# Side-chain recognition in a minibinder for a DUF5678 protein

The target is a bacterial DUF5678 domain-containing protein.

Target sequence: MNKQELFEKNLVLTTEFSRYVLEHPEVAKRIPKDAVVVILPEYDQELAEENLKIAKARREKDQPLVLVKVEKLAPVRKSRLVRPKVEIASV

Starting minibinder: SSRYWRILGFDKEEVLNALFRRLRERGYTDIKSIKDAEELLKEAMKEYSNEVPREIIDFFRRRGFSKEDAEVFFPFAFLLPQ

Folding the sequences together gives this model.
Amino acid sequence: MNKQELFEKNLVLTTEFSRYVLEHPEVAKRIPKDAVVVILPEYDQELAEENLKIAKARREKDQPLVLVKVEKLAPVRKSRLVRPKVEIASV
Amino acid sequence: SSRYWRILGFDKEEVLNALFRRLRERGYTDIKSIKDAEELLKEAMKEYSNEVPREIIDFFRRRGFSKEDAEVFFPFAFLLPQ
Repeated sequence: MNKQELFEKNLVLTTEFSRYVLEHPEVAKRIPKDAVVVILPEYDQELAEENLKIAKARREKDQPLVLVKVEKLAPVRKSRLVRPKVEIASV
Repeated sequence: SSRYWRILGFDKEEVLNALFRRLRERGYTDIKSIKDAEELLKEAMKEYSNEVPREIIDFFRRRGFSKEDAEVFFPFAFLLPQ
């Protein structure tokens, strides 16, 4: 996995985790101050292994390490249109 | 106080490059350099005082970002390494 692919995949995971925490403040309370959070997608072993390597290399002494194991990503959100009426206009 | 975690760190340059590109793609052309993008994030984190990520979203909204864009950009505040 090249650096660009690694970054792009992790940006998606980070964004989704940040949104999750925004919606679930009880999760934010469980994360220690100054923790390094590493996201481990169970569906992508290569990505999970790389993320763990980076976290171990960058973790500072005594910094807590928090693992976020992700079984899967939900599909992108559905259309927000509710029962739209679709009509072909007469010329 | 409840300080936010640091999500698995990328190089500072990678984070700021990604932020800058997305800012320009979405029409925020008053951000003219990577340095300006960095200052935006630093200002966002200065506004954070109350334990909840919504304070950072509110900062972006006050700076003229749409709600959708504020939600796109707020996670970058937690990616910037020291």

Every structure and binding outcome described here is computed, not measured.

## Trial 1: Binder positions 3, 8 and 11

With tyrosine in place of Arg3, isoleucine in place of Leu8 and tryptophan in place of Asp11, predicted binding is reduced. In the template, meaning the best design so far, loop residue Arg3 forms a salt bridge with target Asp34, while Leu8 pairs its backbone with target Val37 and packs against Ile54 and Ala55. The variant cannot be placed reliably, so no single mutation can be blamed.

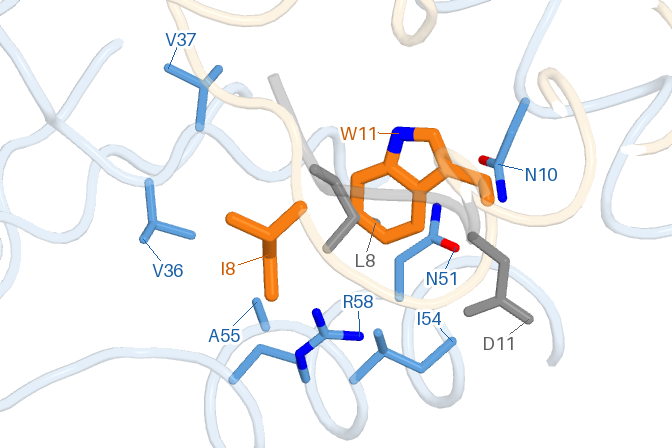
Isoleucine 8 and tryptophan 11 with target Val37, Ile54, Ala55 and Arg58; close-ups show old side chains gray, new ones orange and target residues blue. In every panel, a dashed line is a polar contact in that particular model; the text counts only contacts that most of the models share.

## Trial 2: Binder position 54

Histidine in place of Arg54 leaves predicted binding unchanged. Both residues lie against target Leu22 from helix 3, suggesting that this contact does not need arginine's charge. The template stays.

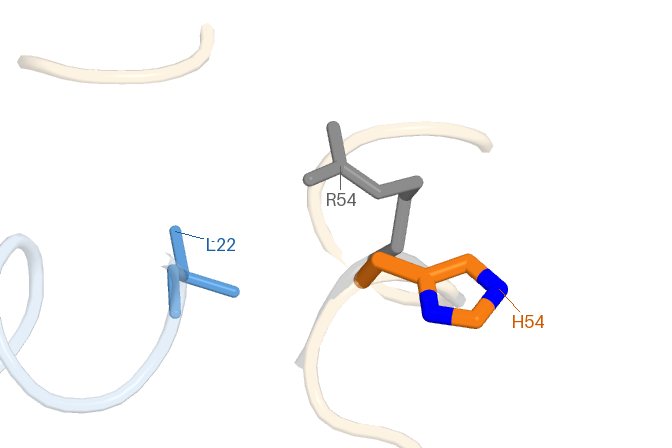
Histidine in place of Arg54, with target Leu22.

## Trial 3: Binder position 54

Methionine in place of Arg54 is predicted to be tolerated. Its nonpolar chain covers target Leu22 as arginine does, but brings no advantage and is not kept.

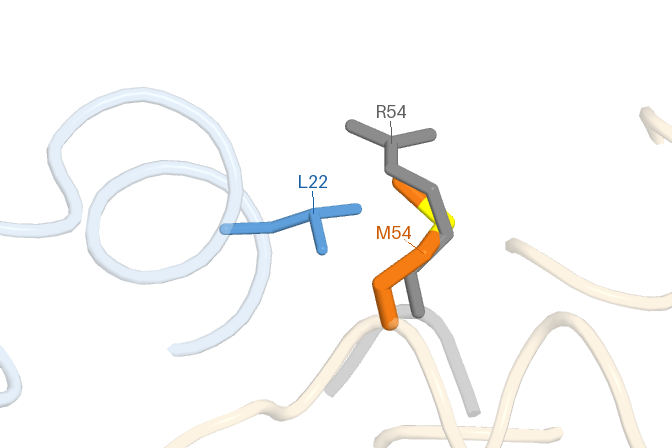
Methionine in place of Arg54, with target Leu22.

## Trial 4: Binder position 75

Glutamate in place of Pro75 is computed to be unfavorable. This helix 4 proline rests against target Thr15 and Ser18, and the variant has no dependable bound arrangement. A longer, charged side chain probably fits poorly where the helices meet.

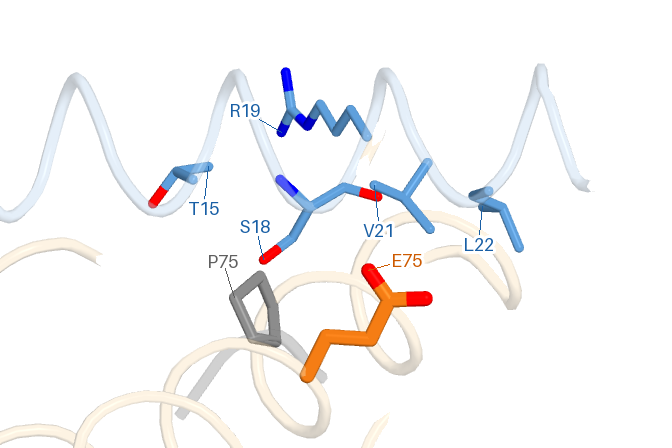
Glutamate in place of Pro75, laid onto the template's pose, with target Thr15 and Ser18.

## Trial 5: Binder position 79

With glycine in place of Leu79, predicted binding is weaker. Leucine reaches from helix 4 to target Thr14; without it, the docking becomes uncertain. Glycine offers no packing surface and may also loosen the helix.

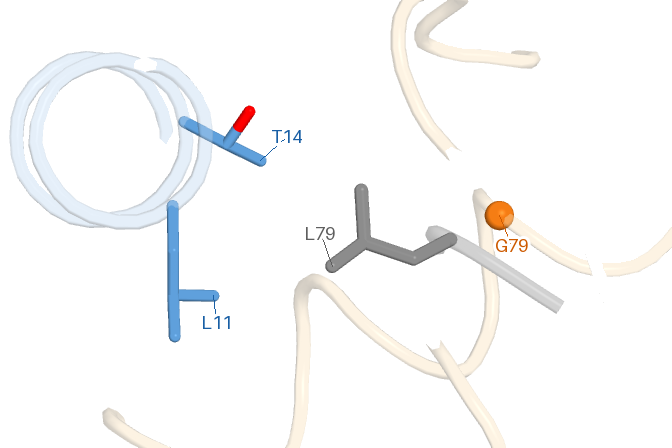
Glycine in place of Leu79, with target Leu11 and Thr14.

## Trial 6: Binder positions 5, 15 and 79

Asparagine in place of Trp5, phenylalanine in place of Val15 and serine in place of Leu79 are together predicted to be damaging. The template's Trp5 covers target Val21, Ile31 and Val37, whereas its Val15 only grazes target Phe7. No clear complex emerges, plausibly because small polar groups replace hydrophobic ones at binder positions 5 and 79.

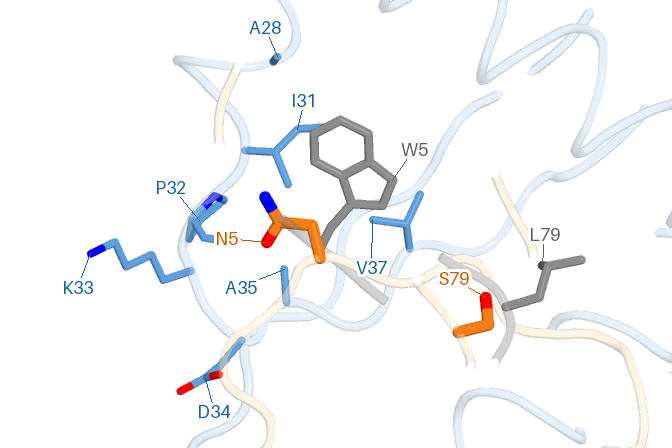
Asparagine 5 and serine 79, with target Ile31, Ala35 and Val37.

## Trial 7: Binder positions 3, 6 and 8

With glutamine in place of Arg3, histidine in place of Arg6 and phenylalanine in place of Leu8, predicted binding is unchanged. The salt bridge to target Asp34 disappears, while another forms between binder Arg22 and target Glu8. Phe8 trades target Ile54 and Ala55 for Asn10. Binder positions 6 and 8 keep their backbone hydrogen bonds with target Ala35 and Val37, which may be why the changes are accommodated. The template stands.

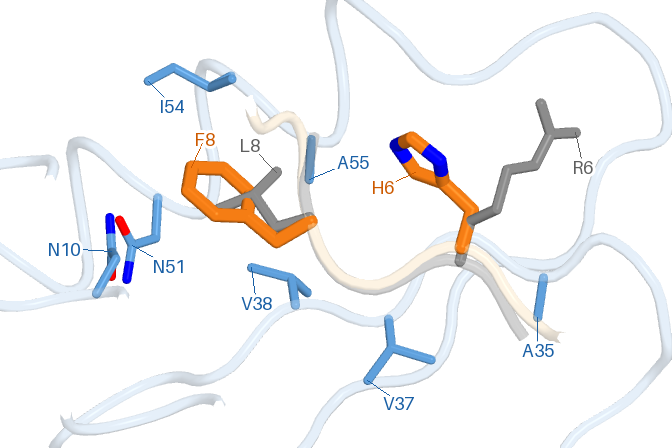
Phenylalanine 8 and histidine 6, with target Asn10, Ala35 and Val37.

## Trial 8: Binder positions 14, 22 and 53

Serine in place of Glu14, isoleucine in place of Arg22 and arginine in place of Pro53 make predicted binding weaker. In the template, Glu14 packs against target Phe7, Arg22 brushes target Leu11, and Pro53 meets target Leu22. The variant's placement is unresolved. A charge on the Leu22 patch could be costly, but so could either helix 1 mutation.

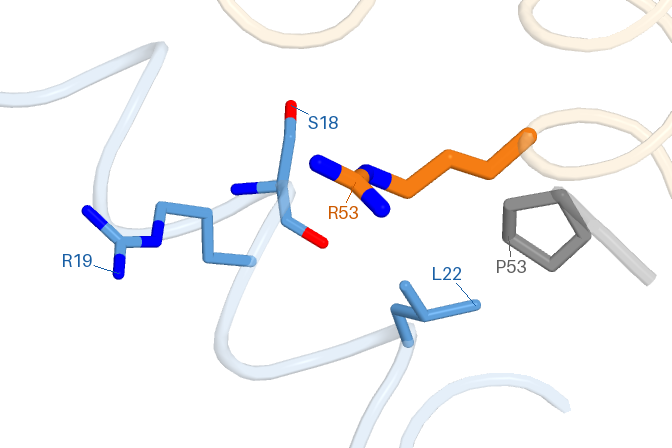
Arginine in place of Pro53, with target Ser18, Arg19 and Leu22.

## Trial 9: Binder positions 6, 9 and 76

With lysine in place of Arg6, leucine in place of Gly9 and methionine in place of Phe76, predicted binding is improved. Lys6 preserves the backbone pairing, and Met76 takes over the contact with target Leu11. Gly9 offered a backbone hydrogen bond to target Arg58; Leu9 instead packs against target Asn10, Asn51 and Ile54.

Elsewhere, binder Asn50 gains hydrogen bonds to the backbone of target Ala28 and Ile31, and binder Glu14 leaves target Phe7. Filling the space beside position 9 is a plausible source of the gain, though it is not tested alone. All three mutations enter the template.

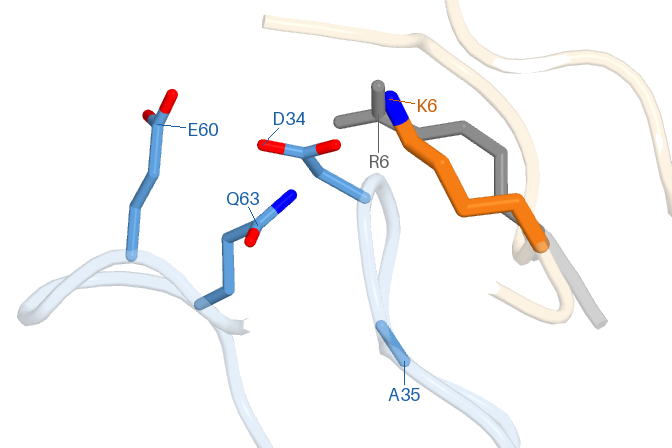
Lysine in place of Arg6, with target Asp34 and Ala35.

## Trial 10: Binder position 75

Alanine in place of Pro75 makes predicted binding much stronger. Proline touches target Thr14, Thr15 and Ser18; alanine keeps the threonines, and binder Glu71 now packs against target Arg19. Alanine suits a helix better than proline and, unlike glutamate, is small and uncharged, which may let helix 4 seat more comfortably. This variant becomes the template.

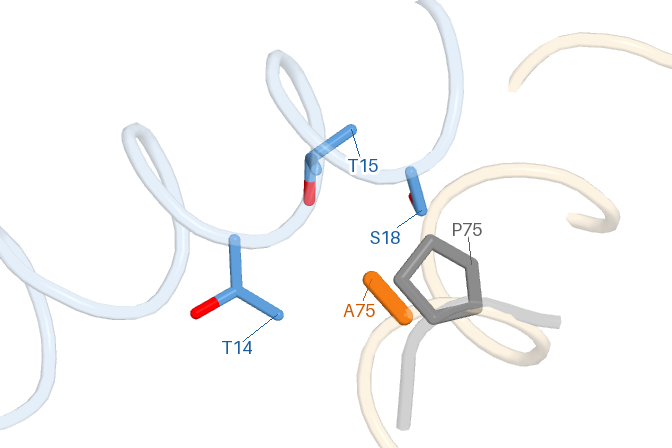
Alanine in place of Pro75, with target Thr14, Thr15 and Ser18.

## Trial 11: Binder positions 10, 11 and 14

Tyrosine in place of Phe10, phenylalanine in place of Asp11 and histidine in place of Glu14 are computed to be strongly unfavorable. In the current template, Phe10 nestles against target Leu6, Phe7 and Asn10, while Asp11 and Glu14 form salt bridges with target Arg58 and Lys3, respectively. No convincing complex is found. Losing both acids is a likely cause, although tyrosine's hydroxyl may also fit badly.

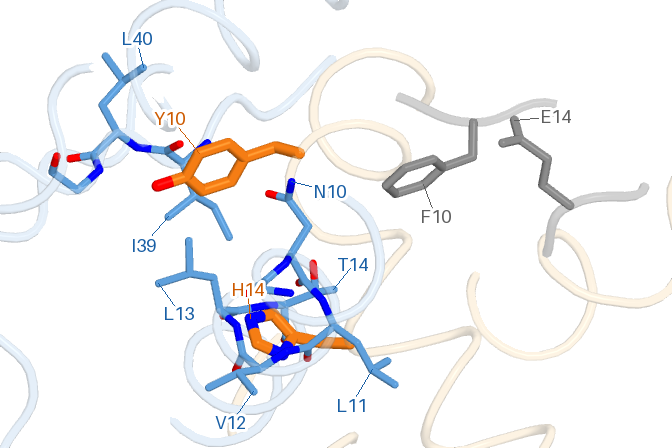
Tyrosine 10 and histidine 14, laid onto the template's pose, with target Asn10, Leu11 and Thr14.

## Trial 12: Binder position 18

With glycine in place of Ala18, predicted binding is greatly reduced. Alanine's methyl group packs against target Phe7, which glycine scarcely reaches, and binder Asn50 loses its hydrogen bond to target Ala28. The methyl probably both fills a snug space and steadies helix 1.

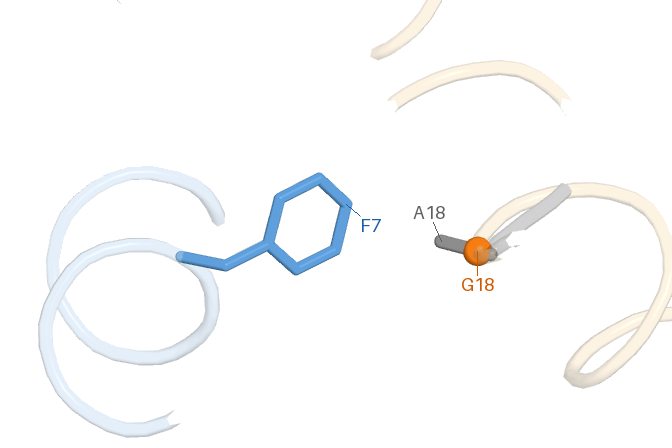
Glycine in place of Ala18, with target Phe7.

## Trial 13: Binder position 4

Alanine in place of Tyr4 is predicted to be damaging. Either loop residue makes only glancing contact with target Asp34, and the variant even gains interactions, including a salt bridge from binder Lys6 to that aspartate. The contacts do not explain this result.

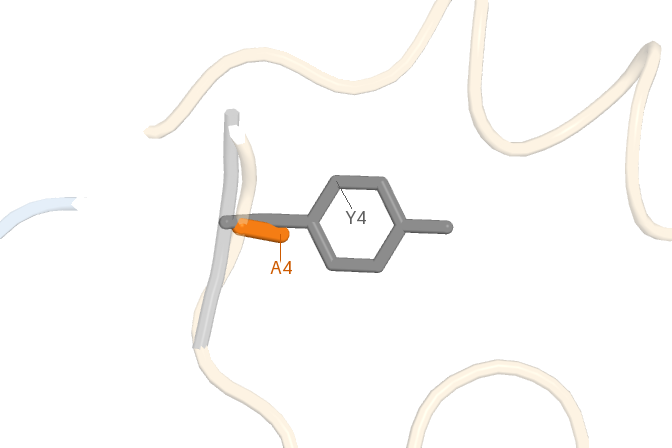
Alanine in place of Tyr4, with no target residue close enough to draw.

## Trial 14: Binder positions 11, 14 and 78

With leucine in place of Asp11, threonine in place of Glu14 and methionine in place of Phe78, predicted binding is much weaker. The template's Phe78 only skims target Ser18, but its two acids pair with target Arg58 and Lys3. As in trial 11, removing both accompanies an ill-defined complex, suggesting that charge complementarity matters here.

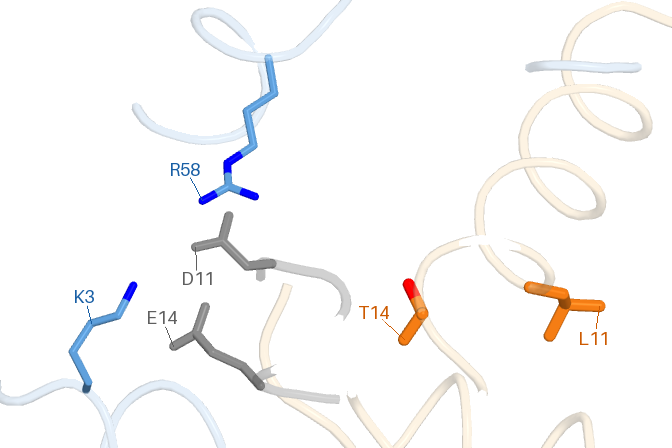
Threonine 14 and leucine 11, laid onto the template's pose, with target Lys3 and Arg58.

## Trial 15: Binder positions 4, 24 and 54

Arginine in place of Tyr4, lysine in place of Arg24 and lysine in place of Arg54 are predicted to be tolerated. Arg4 and Lys54 remain at the fringe, near target Asp34 and Leu22 respectively, and position 24 has no lasting target contact before or after. Such peripheral sites probably allow some latitude. The template is retained.

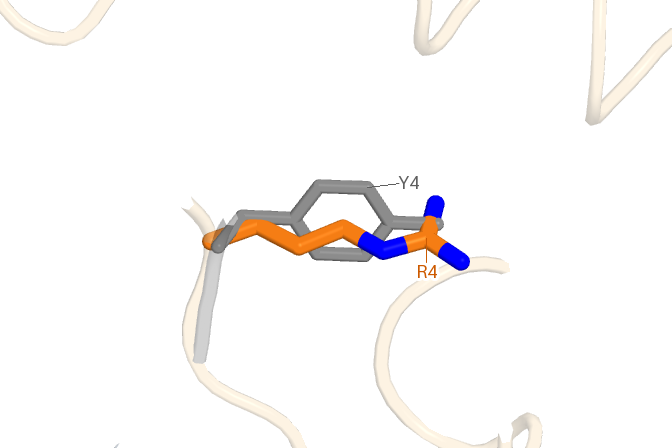
Arginine in place of Tyr4, with no target residue close enough to draw.

## Trial 16: Binder positions 11, 54 and 79

Glutamine in place of Asp11, valine in place of Arg54 and tyrosine in place of Leu79 leave predicted binding sharply reduced. The variant cannot be docked with any certainty. Neutral glutamine cannot reproduce the salt bridge to target Arg58, and tyrosine may be too bulky for leucine's place against target Thr14. Valine could also disturb helix 3, so the cause remains open.

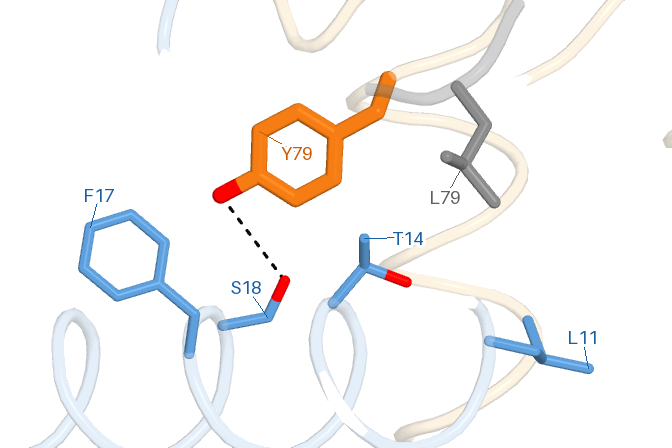
Tyrosine in place of Leu79, with target Leu11, Thr14, Phe17 and Ser18.

## Trial 17: Binder positions 4, 7 and 53

Arginine in place of Tyr4, valine in place of Ile7 and methionine in place of Pro53 are computed to be favorable. Arg4 stays peripheral, and Val7 keeps target Val37 while giving up Thr14 and Ile39. Where proline touches only target Leu22, Met53 spreads across Ser18, Val21 and Leu22, and binder Ile57 and Phe74 lose their contacts there.

Binder Arg22 also gains a salt bridge with target Glu8, and binder Leu79 reaches target Phe7. Methionine's flexible, nonpolar chain may cover its patch better, but its contribution is not isolated. All three mutations are kept.

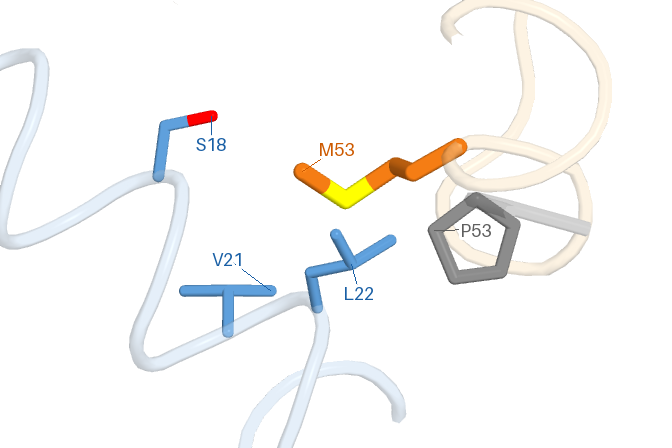
Methionine in place of Pro53, with target Ser18, Val21 and Leu22.

## What the predictions favor

The best design comes from trial 17, with predicted binding much stronger than at the start. It carries Arg4, Lys6, Val7, Leu9, Met53, Ala75 and Met76.

Final minibinder: SSRRWKVLLFDKEEVLNALFRRLRERGYTDIKSIKDAEELLKEAMKEYSNEVMREIIDFFRRRGFSKEDAEVFFAMAFLLPQ

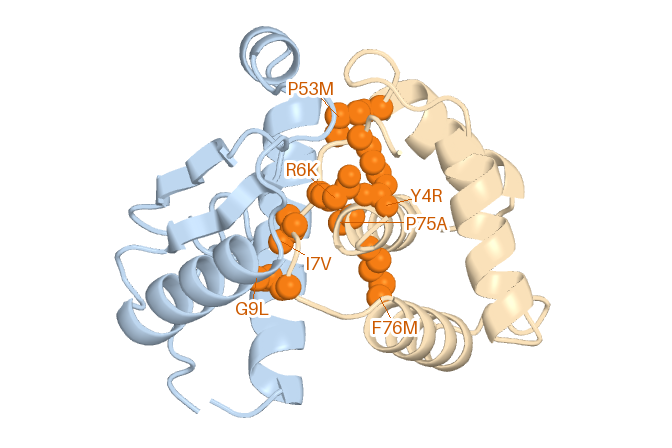
The final complex, with the target pale blue, the binder pale orange and side chains that differ from the start as orange spheres.

The predictions favor a binder loop that pairs its backbone with target Ala35 and Val37 and presents hydrophobic side chains: Trp5 toward target Phe17, Ile31 and Val37, Leu9 toward Asn51 and Ile54, and Phe10 toward Leu6 and Phe7. Acids at binder positions 11 and 14 appear to suit target Arg58 and Lys3, though neither is tested alone and only the Asp11 bridge persists in the final model.

On the target's helical face, the favored pattern is alanine at binder positions 18 and 75, against Phe7 and the Thr14–Thr15 pair respectively, with larger nonpolar residues nearby: Met53 over Val21 and Leu22, Met76 over Leu11, and Leu79 over Thr14. Binder position 54 is permissive. The clearest things to avoid are glycine at 18 or 79, glutamate or proline at 75, and alanine at 4; combinations that remove Asp11 or Trp5 are also predicted to be unfavorable.